Tuning a nanobody against a PqqD family protein

The target is a PqqD family protein from Bacillaceae.

Target sequence: MSREICVIQNVQLTELHNEAILFSIDSGVYYSLDEIGLDIWSLISNSRDSIRIKEIEDYLLITYQISEHDKETISADVKDFIYSLESKGLVKIT

Starting nanobody, numbered sequentially along the chain: QVQLQESGGGLVQAGGSLRLSCAVSGSVSSLNRYDWYRQAPGKQRELVASLSIFSPTKYADSVKGRFTITRDNAKNTVYLQMNSLKPEDTAVYYCHAVKKYLGRRGESDHYWGQGTQVTVSS

A model of the two together, with the target as the first chain:
């Protein structure tokens, strides 16, 4: 599996407090993000080209001061989230 | 599914200690928050302690410095160590677990134990 992720074109972000809704103009798909989801989306969308899944994992570990013994849970959770976004056509994994 | 079973409750003299256990079984790998709640007769259920992957451990002000929540990952068990117990700590204590899907708003599953009685005599 490729580990690089970038956002798909024509996705609108609407923020509400510290949460957000993604809307794909091309497909009409909605996707609701919580605070952590918005942080991850911002990390991906602010990347110049693409970002690796490990960079997202490392970001979360540092930002939320996550314990070392929860690292595997975070890795699995990040992958599940990214695959969910890809399944809705909101990111591309290469 | 996830099942929670509390144990360790009982009768204790004021000033004493108890350790509650919450055995977690079933599909436990995605659980990312564990809480202890308590409910005294005639009162609303209140949060006592919360242990989460994504935030610092939280305690109700009334129990800070006396109670400690911990988790043993190998045994899939959550503990509440209760020291310096007071009569006002008398309640049914409930274990609560959450499966929160990372990044997605509003999507979570909640699981509750049946509760264990703690009675603190003066």
């Amino acid at each position: 599996m490729s580990r690089e992720i970038c956002v798909i074109q024509n996705v609108q972000l609407t923020e509400l407090h510290n949460e957000a809704i993604l809307f794909s103009i091309d497909s009409g798909v909605y996707y609701s993000l919580d605070e952590i989801g918005l942080d991850i989306w911002s990390l991906i969308s602010n990347s110049r080209d693409s970002i690796r899944i490990k960079e997202i994992e490392d970001y979360l570990l540092i930002t939320y001061q996550i314990s070392e013994h929860d690292k595997e849970t975070i890795s699995a959770d990040v992958k599940d989230f990214i695959y969910s976004l890809e399944s809705k056509g909101l990111v591309k994994i290469t | 599914q996830v099942q929670l079973q509390e144990s360790g409750g009982g009768l204790v003299q004021a000033g004493g200690s108890l350790r509650l256990s919450c055995a977690v079984s079933g599909s436990v790998s995605s659980l990312n928050r564990y809480d202890w709640y308590r409910q005294a007769p005639g009162k609303q259920r209140e949060l006592v302690a919360s242990l989460s992957i994504f935030s610092p451990t939280k305690y109700a002000d009334s129990v800070k410095g006396r109670f400690t929540i911990t988790r043993d990952n190998a045994k899939n068990t959550v503990y509440l160590q209760m020291n310096s117990l007071k009569p006002e700590d008398t309640a049914v204590y409930y274990c609560h677990a959450v499966k929160k899907y990372l990044g997605r708003r509003g999507e979570s599953d909640h699981y509750w134990g049946q509760g264990t009685q703690v009675t603190v005599s003066s």

All structures and mutation effects here come from computer predictions rather than measurements.

1. The binder's Phe54 (CDR2) rests against target Ile36, Tyr64, Ile66 and Ile74. In CDR3, Gly103 makes a backbone hydrogen bond to target Asp34, and Arg104 lies against target Tyr31 and Phe81. Do F54W, G103M and R104N improve attachment? Result: No, predicted attachment is far poorer, with no reliable placement. Added bulk at 54 or 103 may crowd the interface. The starting design remains the baseline.

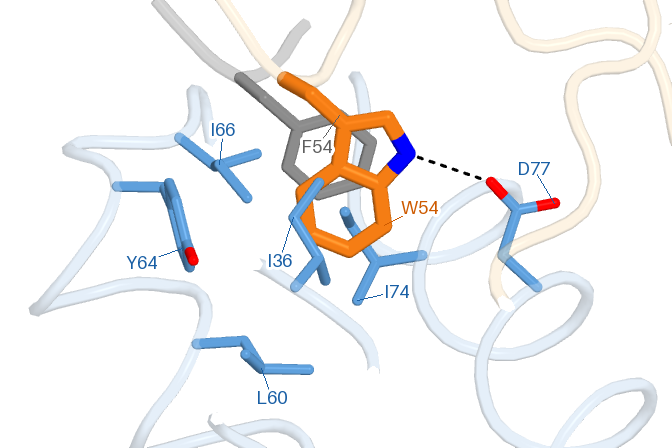
F54W near target Ile36, Tyr64, Ile66 and Ile74, with the old side chain gray, the new one orange and target residues blue. Each close-up shows one of several predicted models, with close polar atoms joined by dashes; the text counts only contacts that most of the models share.

2. The binder's Ser30 (CDR1) has no lasting contact, while Arg105 (CDR3) forms a salt bridge with target Glu19 and touches Ser32 and Asp34. Is the S30G, R105K variant likely to gain or lose affinity? Result: Likely neither, so the baseline stands. Lys105 gives up the salt bridge but hydrogen-bonds to the backbone of target Asn18, perhaps an even trade. Gly30 grazes target Asp77.

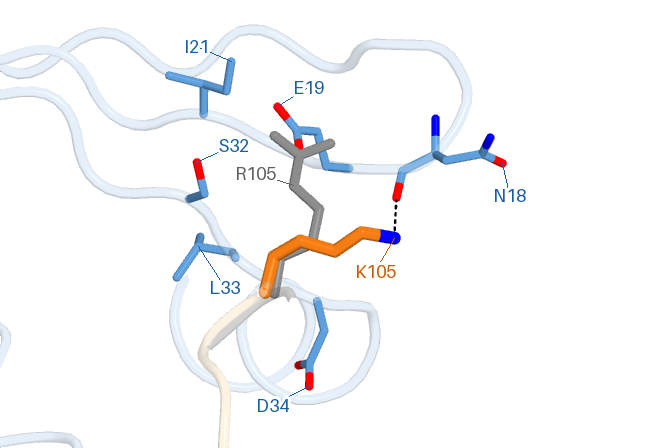
R105K beside target Asn18, Glu19, Ser32 and Asp34.

3. The binder's Arg33 (CDR1) makes no regular contact, and Phe54 sits among target Ile36, Tyr64, Ile66 and Ile74. Do R33T and F54Y strengthen the hold? Result: No, predicted binding stays roughly level, and neither is kept. Tyr54 and binder Asn32 gain hydrogen bonds to target Asp77, possibly offset by the loss of binder Lys100's salt bridge to target Asp34.

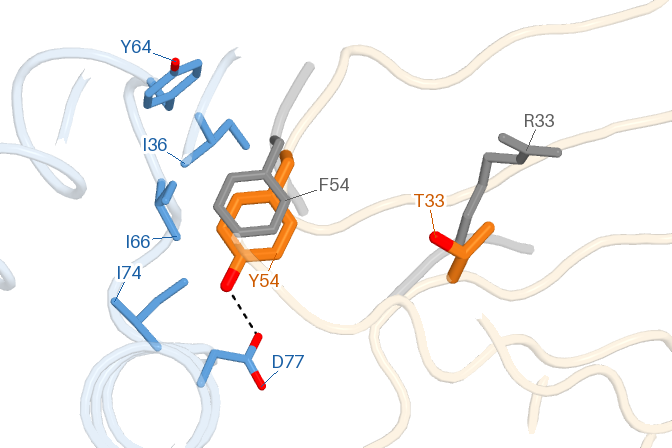
F54Y and R33T, with target Ile36, Ile66, Ile74 and Asp77.

4. The binder's Ile53 (CDR2) meets target Ile66, Asp70, Thr73 and Ile74, and Leu102 (CDR3) meets Ile36, Asp77 and Val78. True or false: I53M with L102H makes a weaker binder. Result: True, much weaker in the prediction, which finds no dependable arrangement. A polar histidine probably suits leucine's greasy surroundings poorly, though Met53 may contribute. Both are dropped.

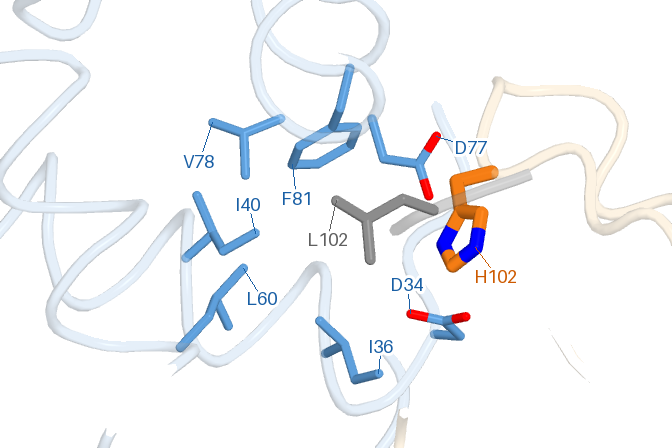
L102H laid onto the earlier pose, near target Ile36, Asp77 and Val78.

5. The binder's Leu102 nestles against target Ile36, Asp77 and Val78, while Arg105 pairs with target Glu19. True or false: L102N with R105Y changes binding very little. Result: False; predicted binding deteriorates sharply, and the baseline stays. The placement is uncertain, but asparagine would be a poor substitute for leucine's hydrophobic packing, and tyrosine cannot form the salt bridge.

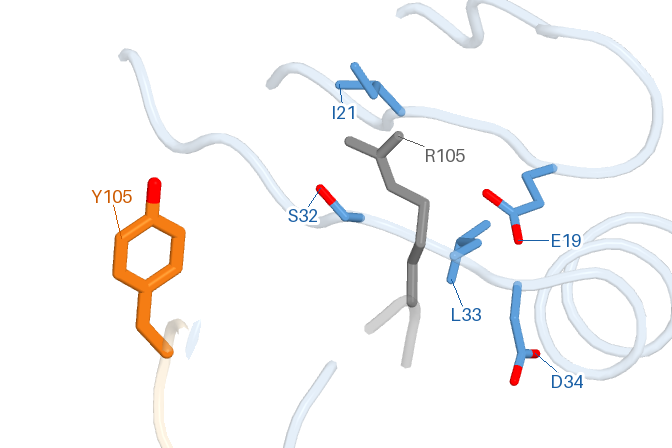
R105Y laid onto the earlier pose, near target Glu19, Ser32 and Asp34.

6. The binder's Arg33 has no regular partner, Phe54 lies in the patch around target Ile66, and Tyr101 (CDR3) brushes target Asp34. What consequence do R33T, F54Y and Y101L have? Result: Predicted binding becomes stronger, and this is the new baseline. Tyr54 hydrogen-bonds to target Asp77, and Leu101 skims target Asp80. Since the other two mutations were neutral in round 3, Y101L appears to make the difference here, although its faint contact does not explain why.

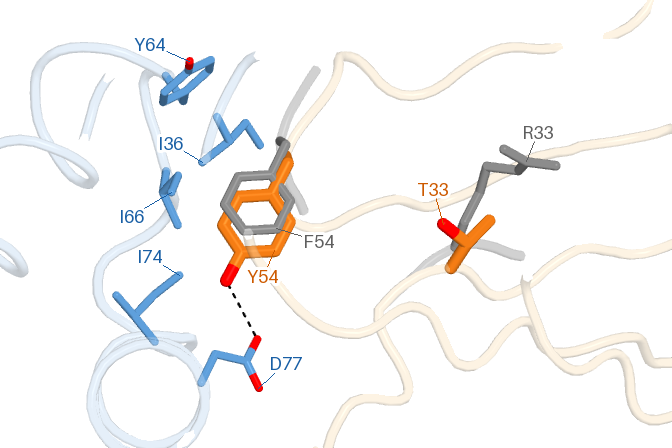
F54Y and R33T, with target Ile36, Tyr64, Ile66 and Asp77.

7. The binder's Ser30 now grazes target Asp77, and Val98 (CDR3) has no lasting contact. After S30G and V98A, does the binder attach better? Result: Yes, it is predicted to, and both join the baseline. Gly30 only brushes target Thr73 and Asp77, and Ala98 has no steady partner. Binder Asn32 gains a hydrogen bond to target Asp77 and binder Asn73 reaches target His69, although Lys100 loses its salt bridge. The smaller residues may let the loops settle differently.

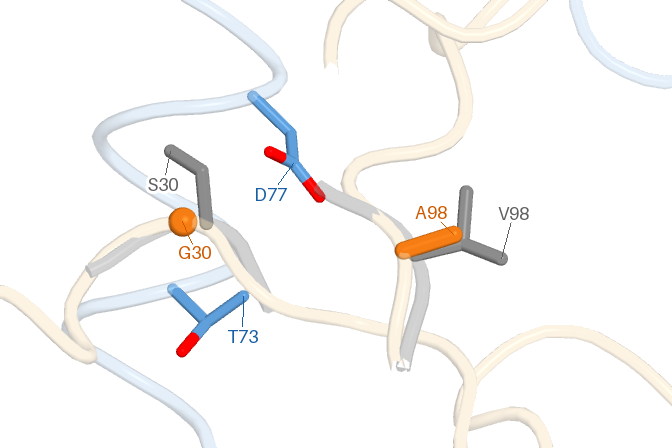
S30G and V98A near target Thr73 and Asp77, with the old binder laid onto the new pose.

8. The binder's Tyr54 touches target Ile36 and Ile66 and hydrogen-bonds to Asp77, while Leu102 contacts Ile36, Ile40, Asp77 and Val78. Should Y54F with L102F gain or lose affinity? Result: A large loss is predicted, without a trustworthy pose, so neither is kept. Phe54 lacks the bonding hydroxyl, and a rigid ring at 102 may fit less well than leucine.

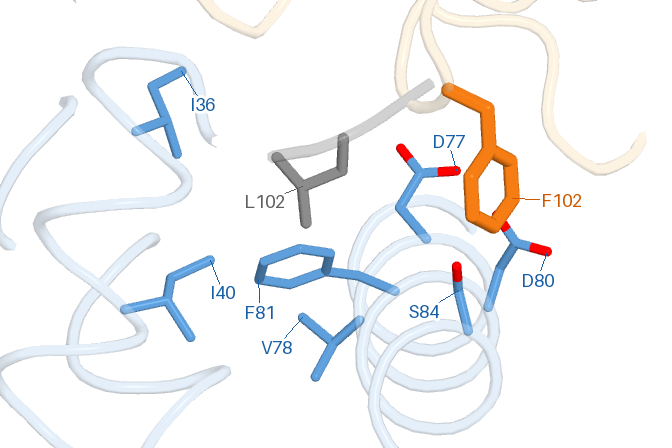
L102F laid onto the earlier pose, among target Ile36, Ile40, Val78 and Phe81.

9. The binder's Tyr54 bonds to target Asp77. Arg104 hydrogen-bonds to target Tyr31, forms a salt bridge with Asp80 and leans on Phe81. Do Y54N and R104Y tighten the grip? Result: No, modelled binding gets far weaker, leaving the baseline in place. The binder shifts: Tyr104 finds target Ser84 and Lys88, but Asn54 has no lasting contact and binder Ile53 leaves target Asp70 and Thr73. Losing the ring at 54 may unseat CDR2.

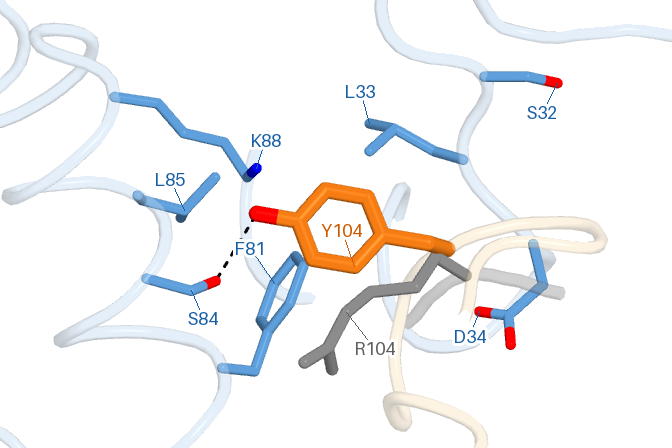
R104Y near target Leu33, Phe81, Ser84 and Lys88.

10. The binder's Tyr54, Arg104 and Arg105 engage target Asp77, Asp80 and Glu19, respectively. True or false: Y54K, R104Y and R105K together weaken binding. Result: True, and by a wide predicted margin, with no settled pose. All are discarded. R105K was tolerated in round 2, so suspicion falls on the lost ring at 54 and lost charge at 104.

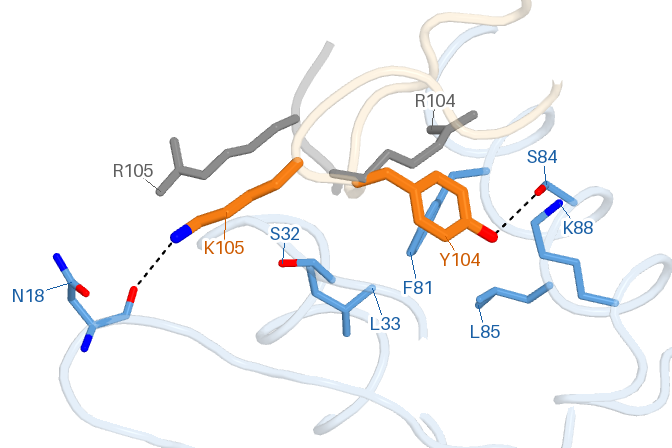
R104Y and R105K, with target Asn18, Ser32, Phe81 and Ser84.

11. The binder's Ile53 rests on target Asp70 and Thr73, and Gly103 bonds backbone to backbone with target Asp34. True or false: I53M with G103H makes little difference. Result: False; computed binding falls steeply, and the baseline stands. No reliable placement emerges. The close backbone approach at 103 may leave little room for a side chain, though Met53 could also be responsible.

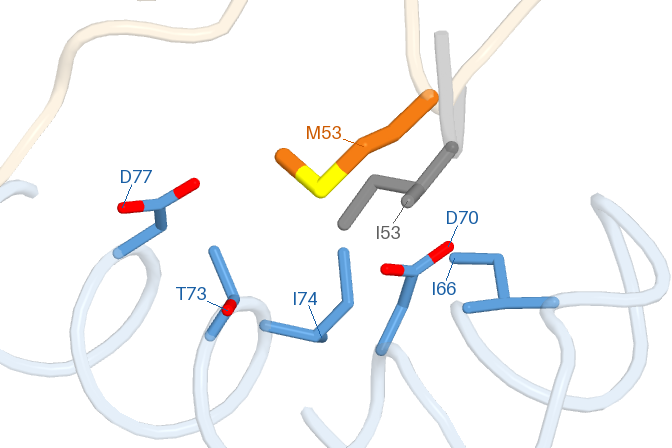
I53M near target Ile66, Asp70, Thr73 and Ile74.

12. The binder's Gly30 and Leu31 (CDR1) lightly touch target Thr73, and Ile53 sits against target Asp70 and Thr73. What do G30A, L31I and I53Q do to binding? Result: It is predicted to become much weaker, and none is retained. With the pose uncertain, one guess is that polar, flexible glutamine cannot reproduce isoleucine's compact packing.

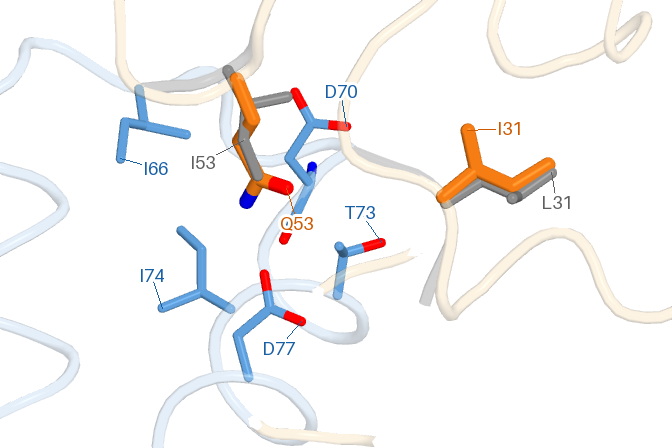
I53Q and L31I laid onto the earlier pose, near target Asp70, Thr73 and Ile74.

13. The binder's Gly30 skims target Thr73 and Asp77, while Leu102 reaches target Ile36, Ile40, Asp77 and Val78. Do G30S and L102T improve attachment? Result: No, predicted attachment is far worse, so the baseline holds. Ser30 makes no regular contact. Thr102 hydrogen-bonds to target Asp77 but no longer reaches Ile40 or Val78, suggesting that a polar bond cannot replace that hydrophobic packing.

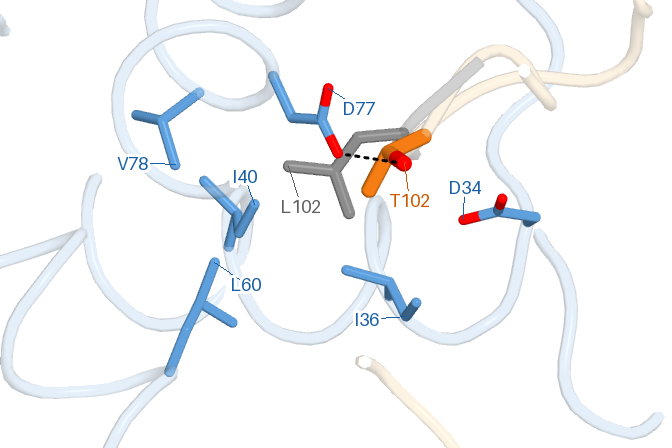
L102T among target Ile36, Ile40, Asp77 and Val78.

14. The binder's Leu31 grazes target Thr73, and Leu102 occupies the pocket by target Ile36, Ile40 and Val78. Is L31M with L102F likely to gain or lose affinity? Result: Likely to lose a great deal; both are set aside. Met31 has no steady partner. Phe102 reaches further, to target Leu60 and Phe81, but binder Asn32 and Arg104 lose their hydrogen bonds to target Asp77 and Tyr31. The ring may fill the pocket at the expense of the surrounding fit.

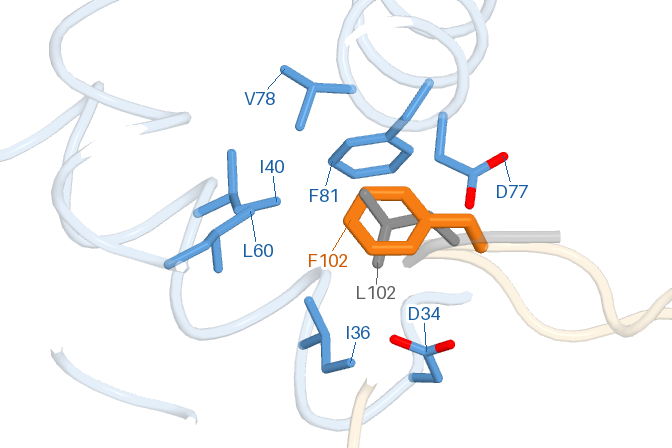
L102F among target Ile36, Ile40, Leu60, Val78 and Phe81.

15. The binder's Gly30 brushes target Thr73 and Asp77, and Arg105 forms a salt bridge with target Glu19. Do G30E and R105E strengthen the hold? Result: Yes, predicted binding strengthens, making this the baseline. Glu30 has no lasting contact, and Glu105 sits near target Glu19 and Asp34, where like charges should repel. Binder Ser29 newly touches target Glu72, but the contacts do not really explain the gain.

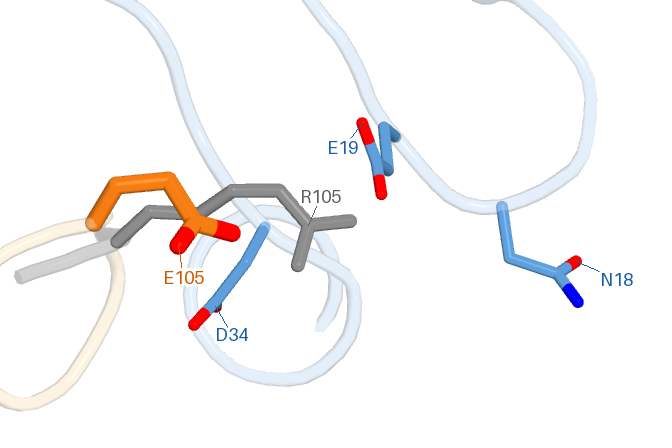
R105E near target Asn18, Glu19 and Asp34.

16. The binder's Leu31 lightly touches target Thr73, Tyr54 engages target Ile36, Ile66 and Asp77, and Leu102's pocket now includes target Phe81. True or false: L31I, Y54S and L102F make a weaker binder. Result: True, far weaker as modelled, with no convincing pose. The baseline stays. Serine is probably too small to cover tyrosine's patch, and Phe102 also accompanied losses in rounds 8 and 14.

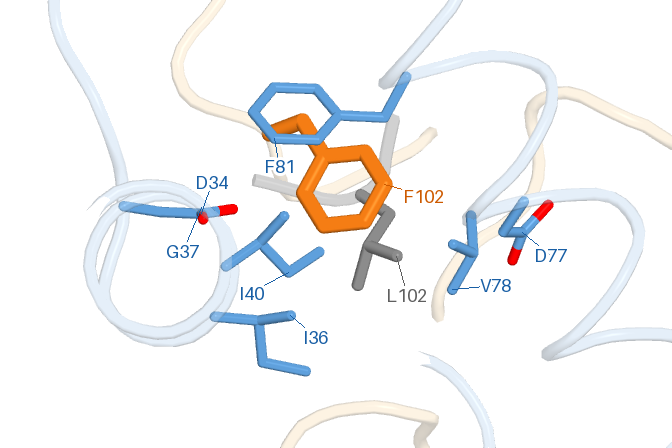
L102F near target Ile36, Ile40, Val78 and Phe81.

17. The binder's Gly103 bonds to the backbone of target Asp34, and Arg104 engages target Tyr31, Asp80 and Phe81. True or false: G103Y with R104K changes binding very little. Result: False; predicted binding deteriorates greatly, and both are dropped. Tyr103 takes over arginine's site, Lys104 moves to target Ser32 and Asp34, and binder Leu102 loses target Ile40 and Val78. The loop appears to slip by one residue, drawing leucine partly out of its pocket.

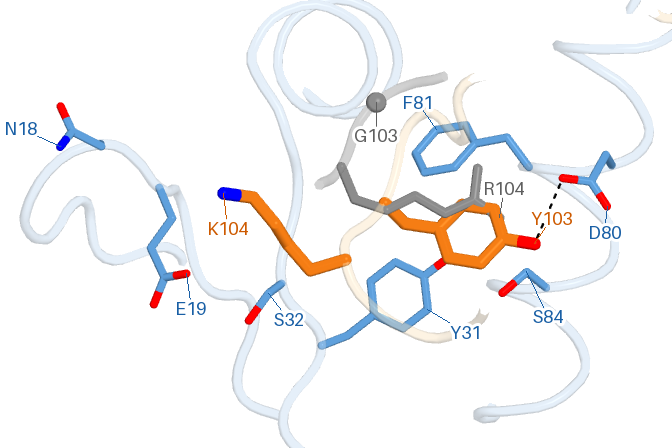
G103Y and R104K near target Tyr31, Ser32, Asp80 and Phe81, with the old binder laid onto the new pose.

18. The binder's Ser29 (CDR1) touches target Glu72 and makes a backbone hydrogen bond to Thr73, which Leu31 grazes. Tyr54 bonds to target Asp77. What follows from S29P, L31M and Y54F? Result: Predicted binding becomes much weaker, with no dependable placement, and the baseline stands. Proline may distort CDR1, while phenylalanine removes the hydroxyl that reaches Asp77.

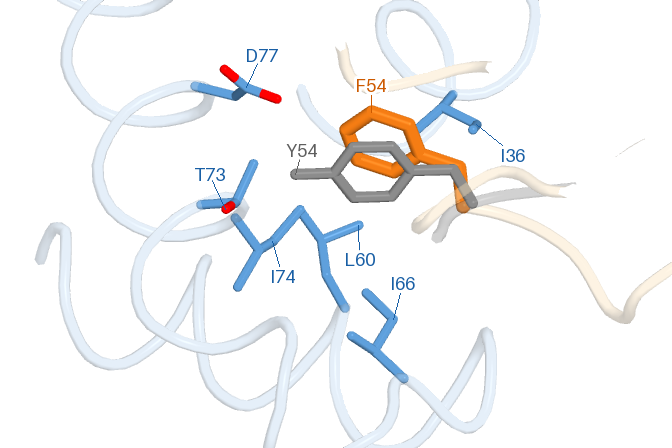
Y54F near target Ile36, Ile66, Ile74 and Asp77.

The best design comes from round 15 and carries S30E, R33T, F54Y, V98A, Y101L and R105E. It is predicted to bind far better than the start, with a confidently modelled interface.

Final sequence: QVQLQESGGGLVQAGGSLRLSCAVSGSVSELNTYDWYRQAPGKQRELVASLSIYSPTKYADSVKGRFTITRDNAKNTVYLQMNSLKPEDTAVYYCHAAKKLLGREGESDHYWGQGTQVTVSS

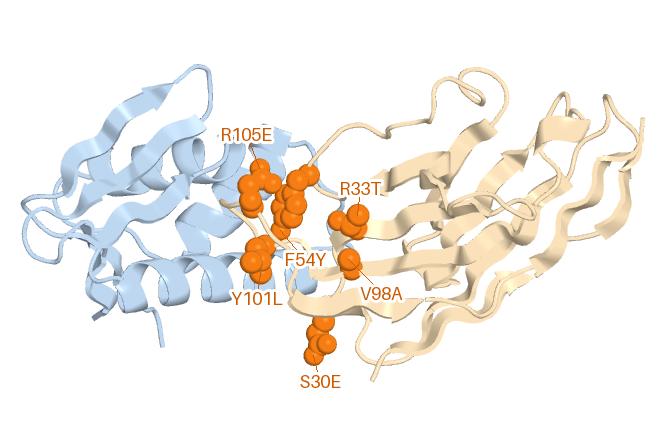
The final complex, with the target pale blue, the binder pale orange and side chains that differ from the start as orange spheres.

What does this target want? The predictions favor leucine at binder position 102, in the largely hydrophobic pocket of target Ile36, Ile40, Val78 and Phe81. Beside it, they favor Gly103 against the backbone of target Asp34, and Arg104 meeting target Tyr31, Asp80 and Phe81. In CDR2, they favor compact Ile53 on target Asp70 and Thr73, and an aromatic ring at 54 over target Ile36 and Ile66, with tyrosine also bonding to Asp77.

Polar contacts complete the modelled interface: binder Ser29 with target Thr73, Asn32 with Asp77, Arg71 with Asp70, Asn73 with Ser67, and Lys99 with Asp80. Position 105 need not be positive despite its acidic neighbors, and the gains all involve positions with light or dispensable contacts.

The predictions argue against polar or aromatic residues at 102, bulky ones at 103, non-aromatic ones at 54, and replacing Ile53 or Arg104. These mutations always came with others, so each warning is an inference from the overall pattern.